Target, a barstar (barnase inhibitor) domain-containing protein from Eubacteriales: MKLLLLDMNEMESEEAVHNYLMEKLAFPDYYGKNLDALSDMLTDGAAGNVCVELVRCTALDAPVKKFEAKLETVLEDAAQTVEERDGKFYAVFAGFEPLEPSSMWG

Starting minibinder, 94 residues: SREERRRERLAGRSREVKRAVQINRIIRQLAAVASRNGVNLPTSVLYVAGIDVNDLPEVKESIREKIEERVSDPALRARMLAGLDASVAEIAAQ

Predicted structure:
Amino acid sequence: MKLLLLDMNEMESEEAVHNYLMEKLAFPDYYGKNLDALSDMLTDGAAGNVCVELVRCTALDAPVKKFEAKLETVLEDAAQTVEERDGKFYAVFAGFEPLEPSSMWG
Amino acid sequence: SREERRRERLAGRSREVKRAVQINRIIRQLAAVASRNGVNLPTSVLYVAGIDVNDLPEVKESIREKIEERVSDPALRARMLAGLDASVAEIAAQ
């Protein structure tokens, strides 16, 4: 199983998210960069055996927040569809909790 | 039995998902340390797709390469590499 980390705090736009996913999951150049196209790619197995972890944007008024909610639904539905087919695609979601640095990290 | 095989498959998946979450936490902590010290090293740069979550040496080496490439301050770089080594060792001990 491979990991893809998608931190929504690092994303400035919907297009940035789609470009990131296309690059990291090696989607073909004809990828439509919309949620229907993403759903098709994931349910057709284009991502392979990967776990996508989405870290939710902490700023509730961020421009990407509405897109984030739709993206979560697409990821959840795709993971459920693939699991029902005994395929391998997984999605995990992290909340708004800030990371506390340990003393080890300084 | 069919139920036993399903249970084993789900347990294996759960362990890999747990490993993935643990690696993500390391990456996010490293990005936070860099940010607090004025270094632009986001999680999207620290993470290299295509590495199996069970191959901890390769995961560690990939992250190490990014830290060495992007962090020029020797004291900060050494601190981040020490934290990476300790965190990966903690995962491996579980």

The site centred on the target's strand residues L3, L5, C51, E53 and V55, together with M1, E10 and W105. Binder helix 2 lay against the strands and reached W105, while the following loop met target E10 and M1. All structures and binding changes were computed, not measured.

## Design 1

L30V shortened a helix 2 residue that packed against target W105. The variant was predicted to gain affinity and became the current lead. V30 still touched W105, while binder R13 lost target E83. Valine may have fitted the indole ring better, although the contacts did not show why.

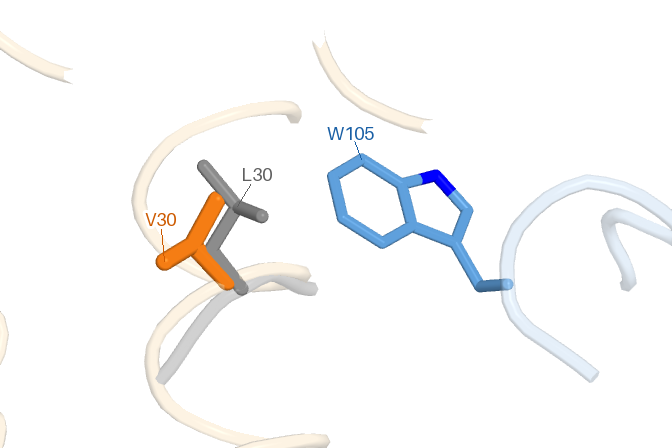
L30V beside target W105, with the old side chain gray, the new one orange and target residues blue. In every panel, a dashed line is a polar contact in that particular model; the text goes by what most predictions agree on, which may be fewer bonds.

## Design 2

V33L enlarged another helix 2 residue resting on target W105. Predicted binding stayed level, and the swap was not kept. L33 only grazed W105, a loss perhaps offset by binder V17 reaching target C51 and binder R79 hydrogen-bonding to the target G106 backbone.

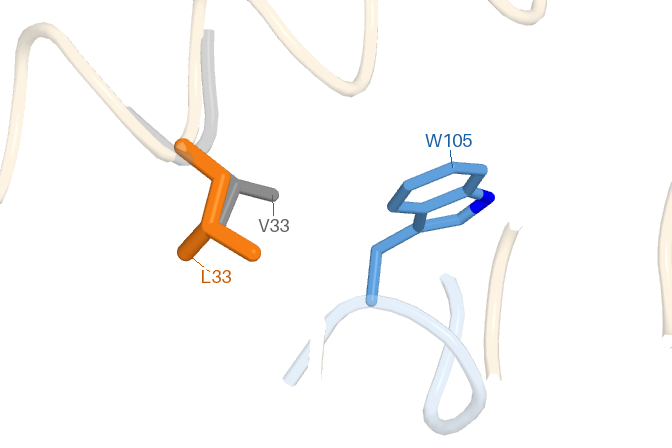
V33L beside target W105.

## Design 3

In N24K+Y47E, helix 2 residue N24 had touched target L5 and hydrogen-bonded to E53, while loop residue Y47 had packed on and hydrogen-bonded to target K24. Set against the current lead, the variant was a much weaker predicted binder and was discarded. Both new residues formed salt bridges with those polar partners, but binder R28 lost target V55. The ion pairs may not have repaid the cost of shedding water.

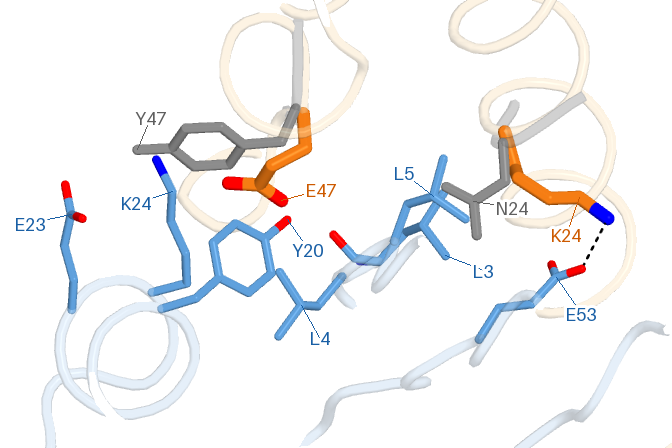
N24K+Y47E with target L5, K24 and E53.

## Design 4

E16Q+R28S+L84I changed E16, hydrogen-bonded to the target M1 backbone; R28, which covered target L5, V55 and L99; and L84, which grazed target W105. Modelled affinity decreased sharply, so the lead stood. Q16 lost the hydrogen bond and S28 retained only L99, although I84 packed on W105. Uncovering the hydrophobic strand surface plausibly contributed.

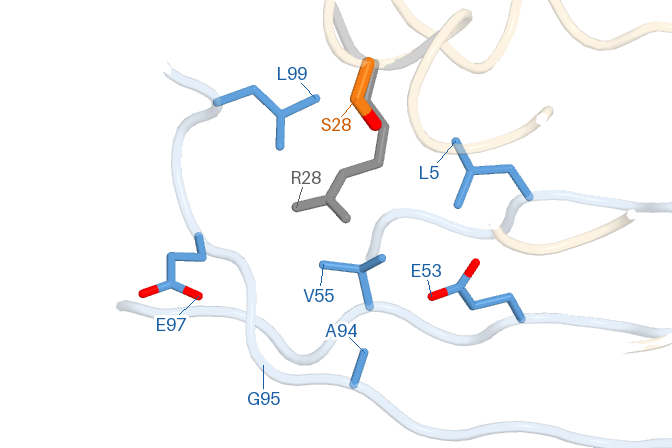
R28S with target L5, V55 and L99.

## Design 5

In R7L+R36E+T43L, R7 had no steady contact and R36 skimmed target W105 and G106. Loop residue T43 touched target L5 and held E10 through backbone and side-chain hydrogen bonds. The variant lost much of its predicted affinity and was rejected. The complex could not be modelled reliably, so the loss of the threonine hydroxyl was only a suspected cause.

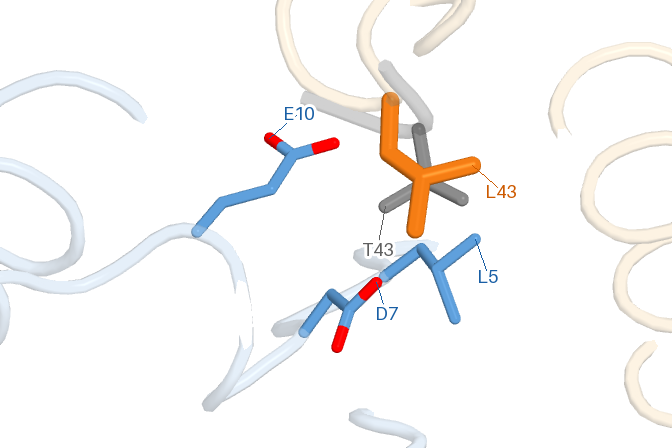
T43L with target L5, D7 and E10.

## Design 6

Q29I replaced a helix 2 glutamine that touched target L99 and hydrogen-bonded to W105. Computed binding stayed level, leaving the lead unchanged. I29 packed on target P101 and W105, while binder S87 also lost its hydrogen bond to W105. Nonpolar contact may have compensated for both bonds.

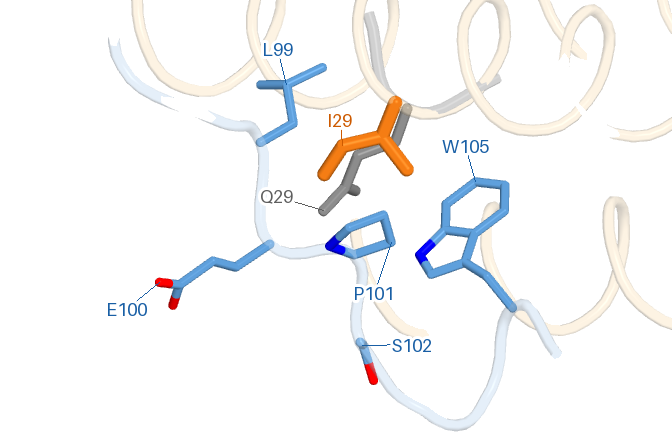
Q29I with target L99, P101 and W105.

## Design 7

D52M+M80V altered loop residue D52, hydrogen-bonded to the target M1 backbone, and helix 4 residue M80, which brushed target W105. The variant was a far weaker predicted binder than the lead and was dropped. M52 merely packed on M1, V80 had no steady contact, and the binder shifted, bringing its R2 to target E76. Binder E16 also lost its bond to M1, suggesting that this anchor had loosened.

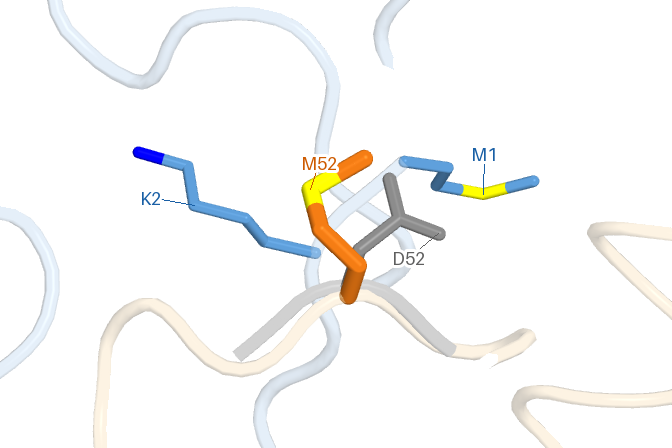
D52M with target M1 and K2.

## Design 8

I23M changed a helix 2 residue packed against target L3. Predicted affinity decreased, and isoleucine was retained. M23 still met L3, while binder A20 lost L3 and V17 gained target C51. These small rearrangements did not clearly explain the decline.

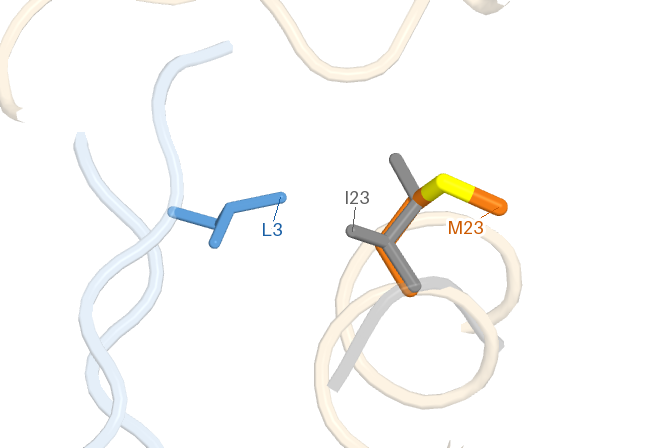
I23M beside target L3.

## Design 9

In R13Y+Y47S+R79K, loop residues R13 and Y47 had packed on and hydrogen-bonded to target Y90 and K24, respectively, while R79 grazed target M104 and W105. The variant gained predicted affinity and became the current lead. Y13 packed on target V92, S47 made only glancing contacts and K79 none that persisted. Binder E3 and R6 formed salt bridges with target R56 and E72, though R6 also approached the like-charged R56. Engagement of helix 1 may have helped, but no swap could be credited alone.

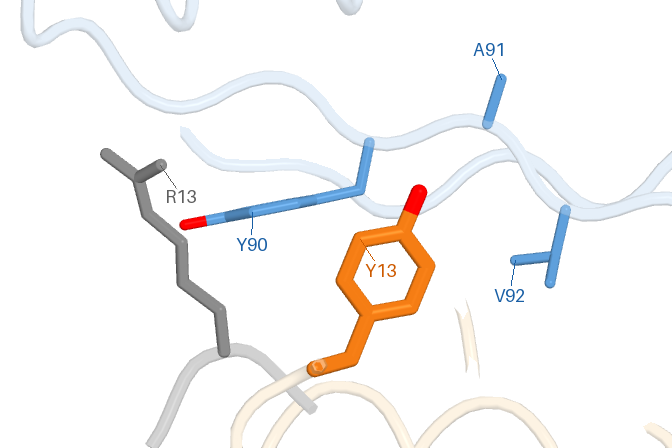
R13Y with target Y90, A91 and V92, the old binder overlaid on the new pose.

## Design 10

R6E+E8G+A20R replaced R6, which met target E72 and F93; E8, which had no steady contact; and A20, which sat against target L3 and C51. Predicted binding dropped steeply, and the lead stood. Neither E6 nor G8 held the target, and R20 reached the target M1 backbone but left C51. Charge reversal near E72, a helix-weakening glycine and crowding at position 20 were all possible causes.

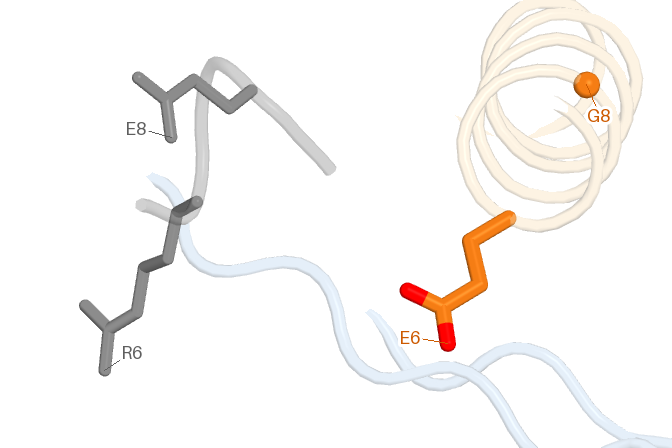
R6E+E8G, the old binder overlaid on the new pose, with no target residue near enough to draw.

## Design 11

A32R lengthened a helix 2 residue with no steady target contact. The variant was predicted to bind about as well as the lead and was not adopted. Binder R32 and Q29 picked up target L99, while E3 lost target R56 and R6 lost F93. These peripheral changes may have cancelled.

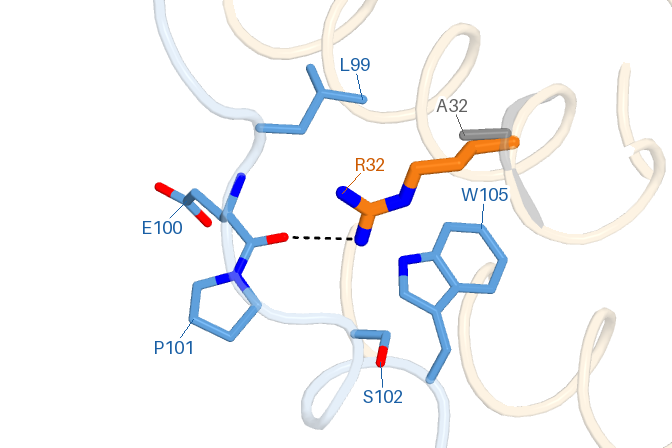
A32R with target L99, P101 and W105.

## Design 12

V17S+I23L+R28L changed three helix 2 residues: V17 on target M1 and Y90, I23 on L3, and R28 on L5 and V55. Modelled affinity decreased, and the swaps were discarded. S17 lost Y90, whereas both leucines kept the old contacts and L28 added target L99. The smaller, polar serine may have thinned the packing, but its effect was not isolated.

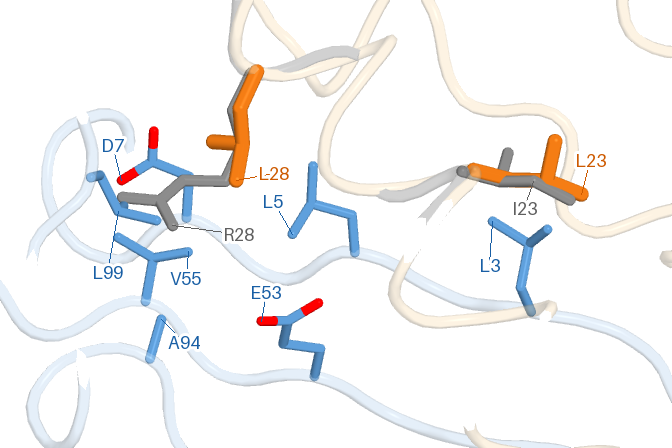
I23L+R28L with target L3, L5, V55 and L99.

## Design 13

In E16F+V48A+A49G, E16 had hydrogen-bonded to the target M1 backbone, and loop residues V48 and A49 had packed on target L3 and K24. The variant lost predicted affinity and was set aside. F16 touched M1 without the bond, and A48 and G49 barely reached the target. New hydrogen bonds from binder S47 to target L5 and K24 apparently failed to compensate.

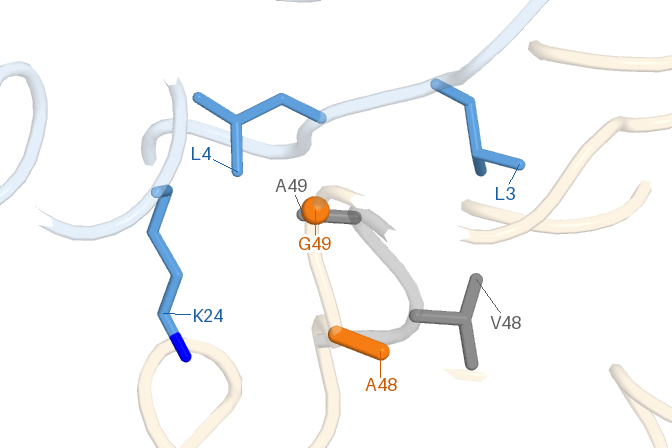
V48A+A49G with target L3, L4 and K24.

## Design 14

Y13E+I23F replaced Y13, on target V92, and I23, on target L3. Computed binding stayed level, so the lead was kept. E13 hydrogen-bonded to target Y90, F23 only skimmed L3, and the binder's E3 and R6 salt bridges disappeared. Neither those bridges nor the tyrosine appeared indispensable.

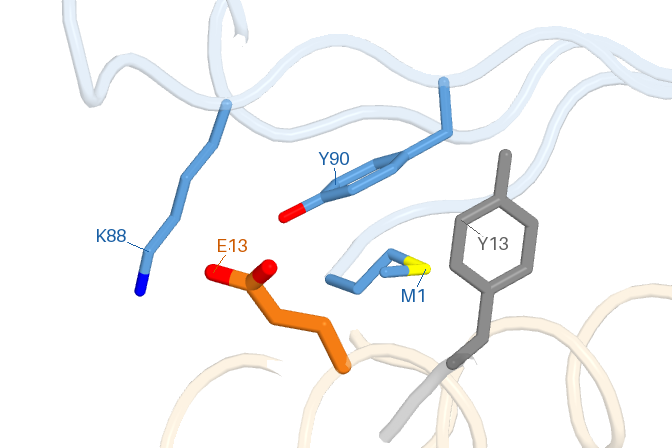
Y13E with target M1, K88 and Y90, the old binder overlaid on the new pose.

## Design 15

In S44A+K66Q, loop residue S44 had touched target Y20 and bonded to E10 through backbone and side chain, while K66 in helix 3 had no steady contact. The variant was an equivalent predicted binder and was not carried forward. A44 kept Y20 and the backbone bond, and Q66 stayed clear, suggesting that the serine hydroxyl was dispensable.

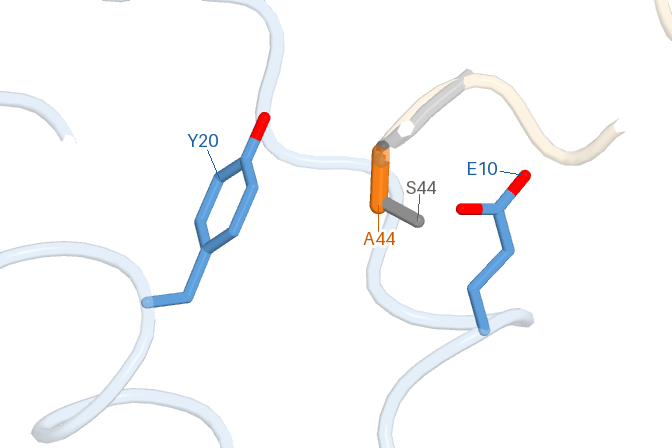
S44A with target E10 and Y20.

## Design 16

R7L+A32S changed residues in helices 1 and 2 that lacked steady target contacts. Predicted affinity held, and the lead remained. L7 stayed clear, S32 brushed target L99, and the binder's E3 and R6 salt bridges again vanished. This tolerance of R7L pointed to R36E or T43L as the likelier cause in design 5.

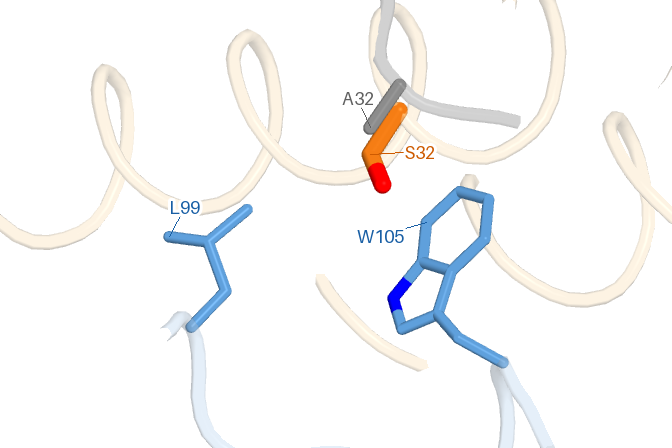
A32S with target L99 and W105.

## Design 17

In V21L+R36A+V53D, V21 had touched target V92 and R36 had grazed W105. Loop residue V53 had packed on target M1, K2 and L3, with a backbone-to-backbone hydrogen bond to M1. The variant lost a great deal of predicted affinity and was rejected. L21 added target E53, A36 lost contact, and D53 kept the backbone bond but left K2. A carboxylate against the nonpolar M1 and L3 side chains was a likely liability.

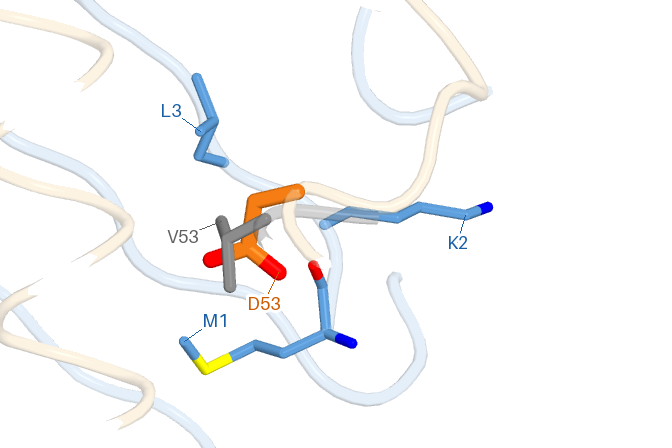
V53D with target M1, K2 and L3.

## Design 18

L10W+A86K replaced L10 in helix 1, which grazed target V92, and A86 in helix 4, which had no steady contact. Predicted binding rose, and the variant became the current lead. W10 packed on target V92, E97, P98 and L99, and K86 on M104. Binder E3 and R6 also reached target F96. The broad indole probably extended the interface, although the two swaps were not tested separately.

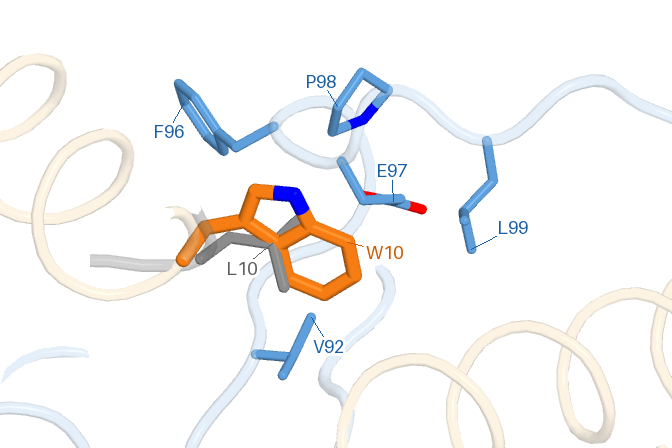
L10W with target V92, E97, P98 and L99.

## Final design and target preferences

Design 18 was the best overall. It carried L10W+R13Y+L30V+Y47S+R79K+A86K and was predicted to bind far better than the start, with a confidently modelled interface.

Final sequence: SREERRRERWAGYSREVKRAVQINRIIRQVAAVASRNGVNLPTSVLSVAGIDVNDLPEVKESIREKIEERVSDPALRAKMLAGLDKSVAEIAAQ

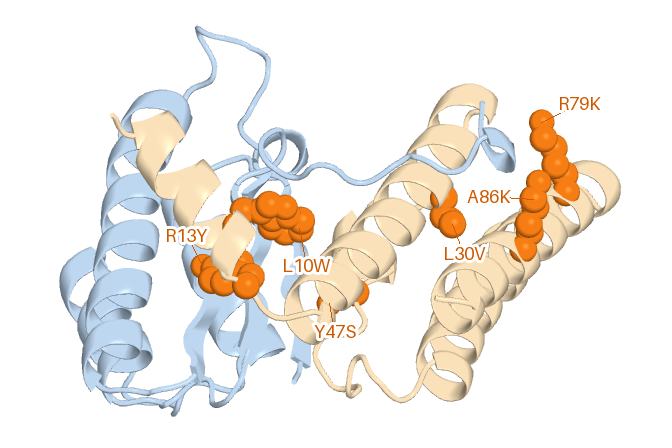
The final complex, with the target pale blue, the binder pale orange and side chains that differ from the start as orange spheres.

The predictions favored nonpolar cover for the target's strands, supplied by binder V17, A20, I23, I27, V48, V53 and the long side chain of R28. At target W105, valine was preferred to leucine at binder position 30, the only gain traced to a single swap. A large aromatic at position 10 appeared to suit target V92 and the E97–L99 loop.

The favored designs also kept hydrogen bonds from binder E16, D52 and the V53 backbone to target M1, from N24 to E53, and from T43 and the position 44 backbone to E10. Binder positions 7, 13, 29, 32, 33, 44 and 66 tolerated the alternatives tried, and added salt bridges were no guarantee of better predicted binding.

The predictions argued against methionine at binder position 23. Less certainly, because these swaps came in groups, they disfavored new charges at 20, 24 or 53, shrinking 17, 28 or 48, and removing the hydrogen-bonding groups at 16, 43 or 52.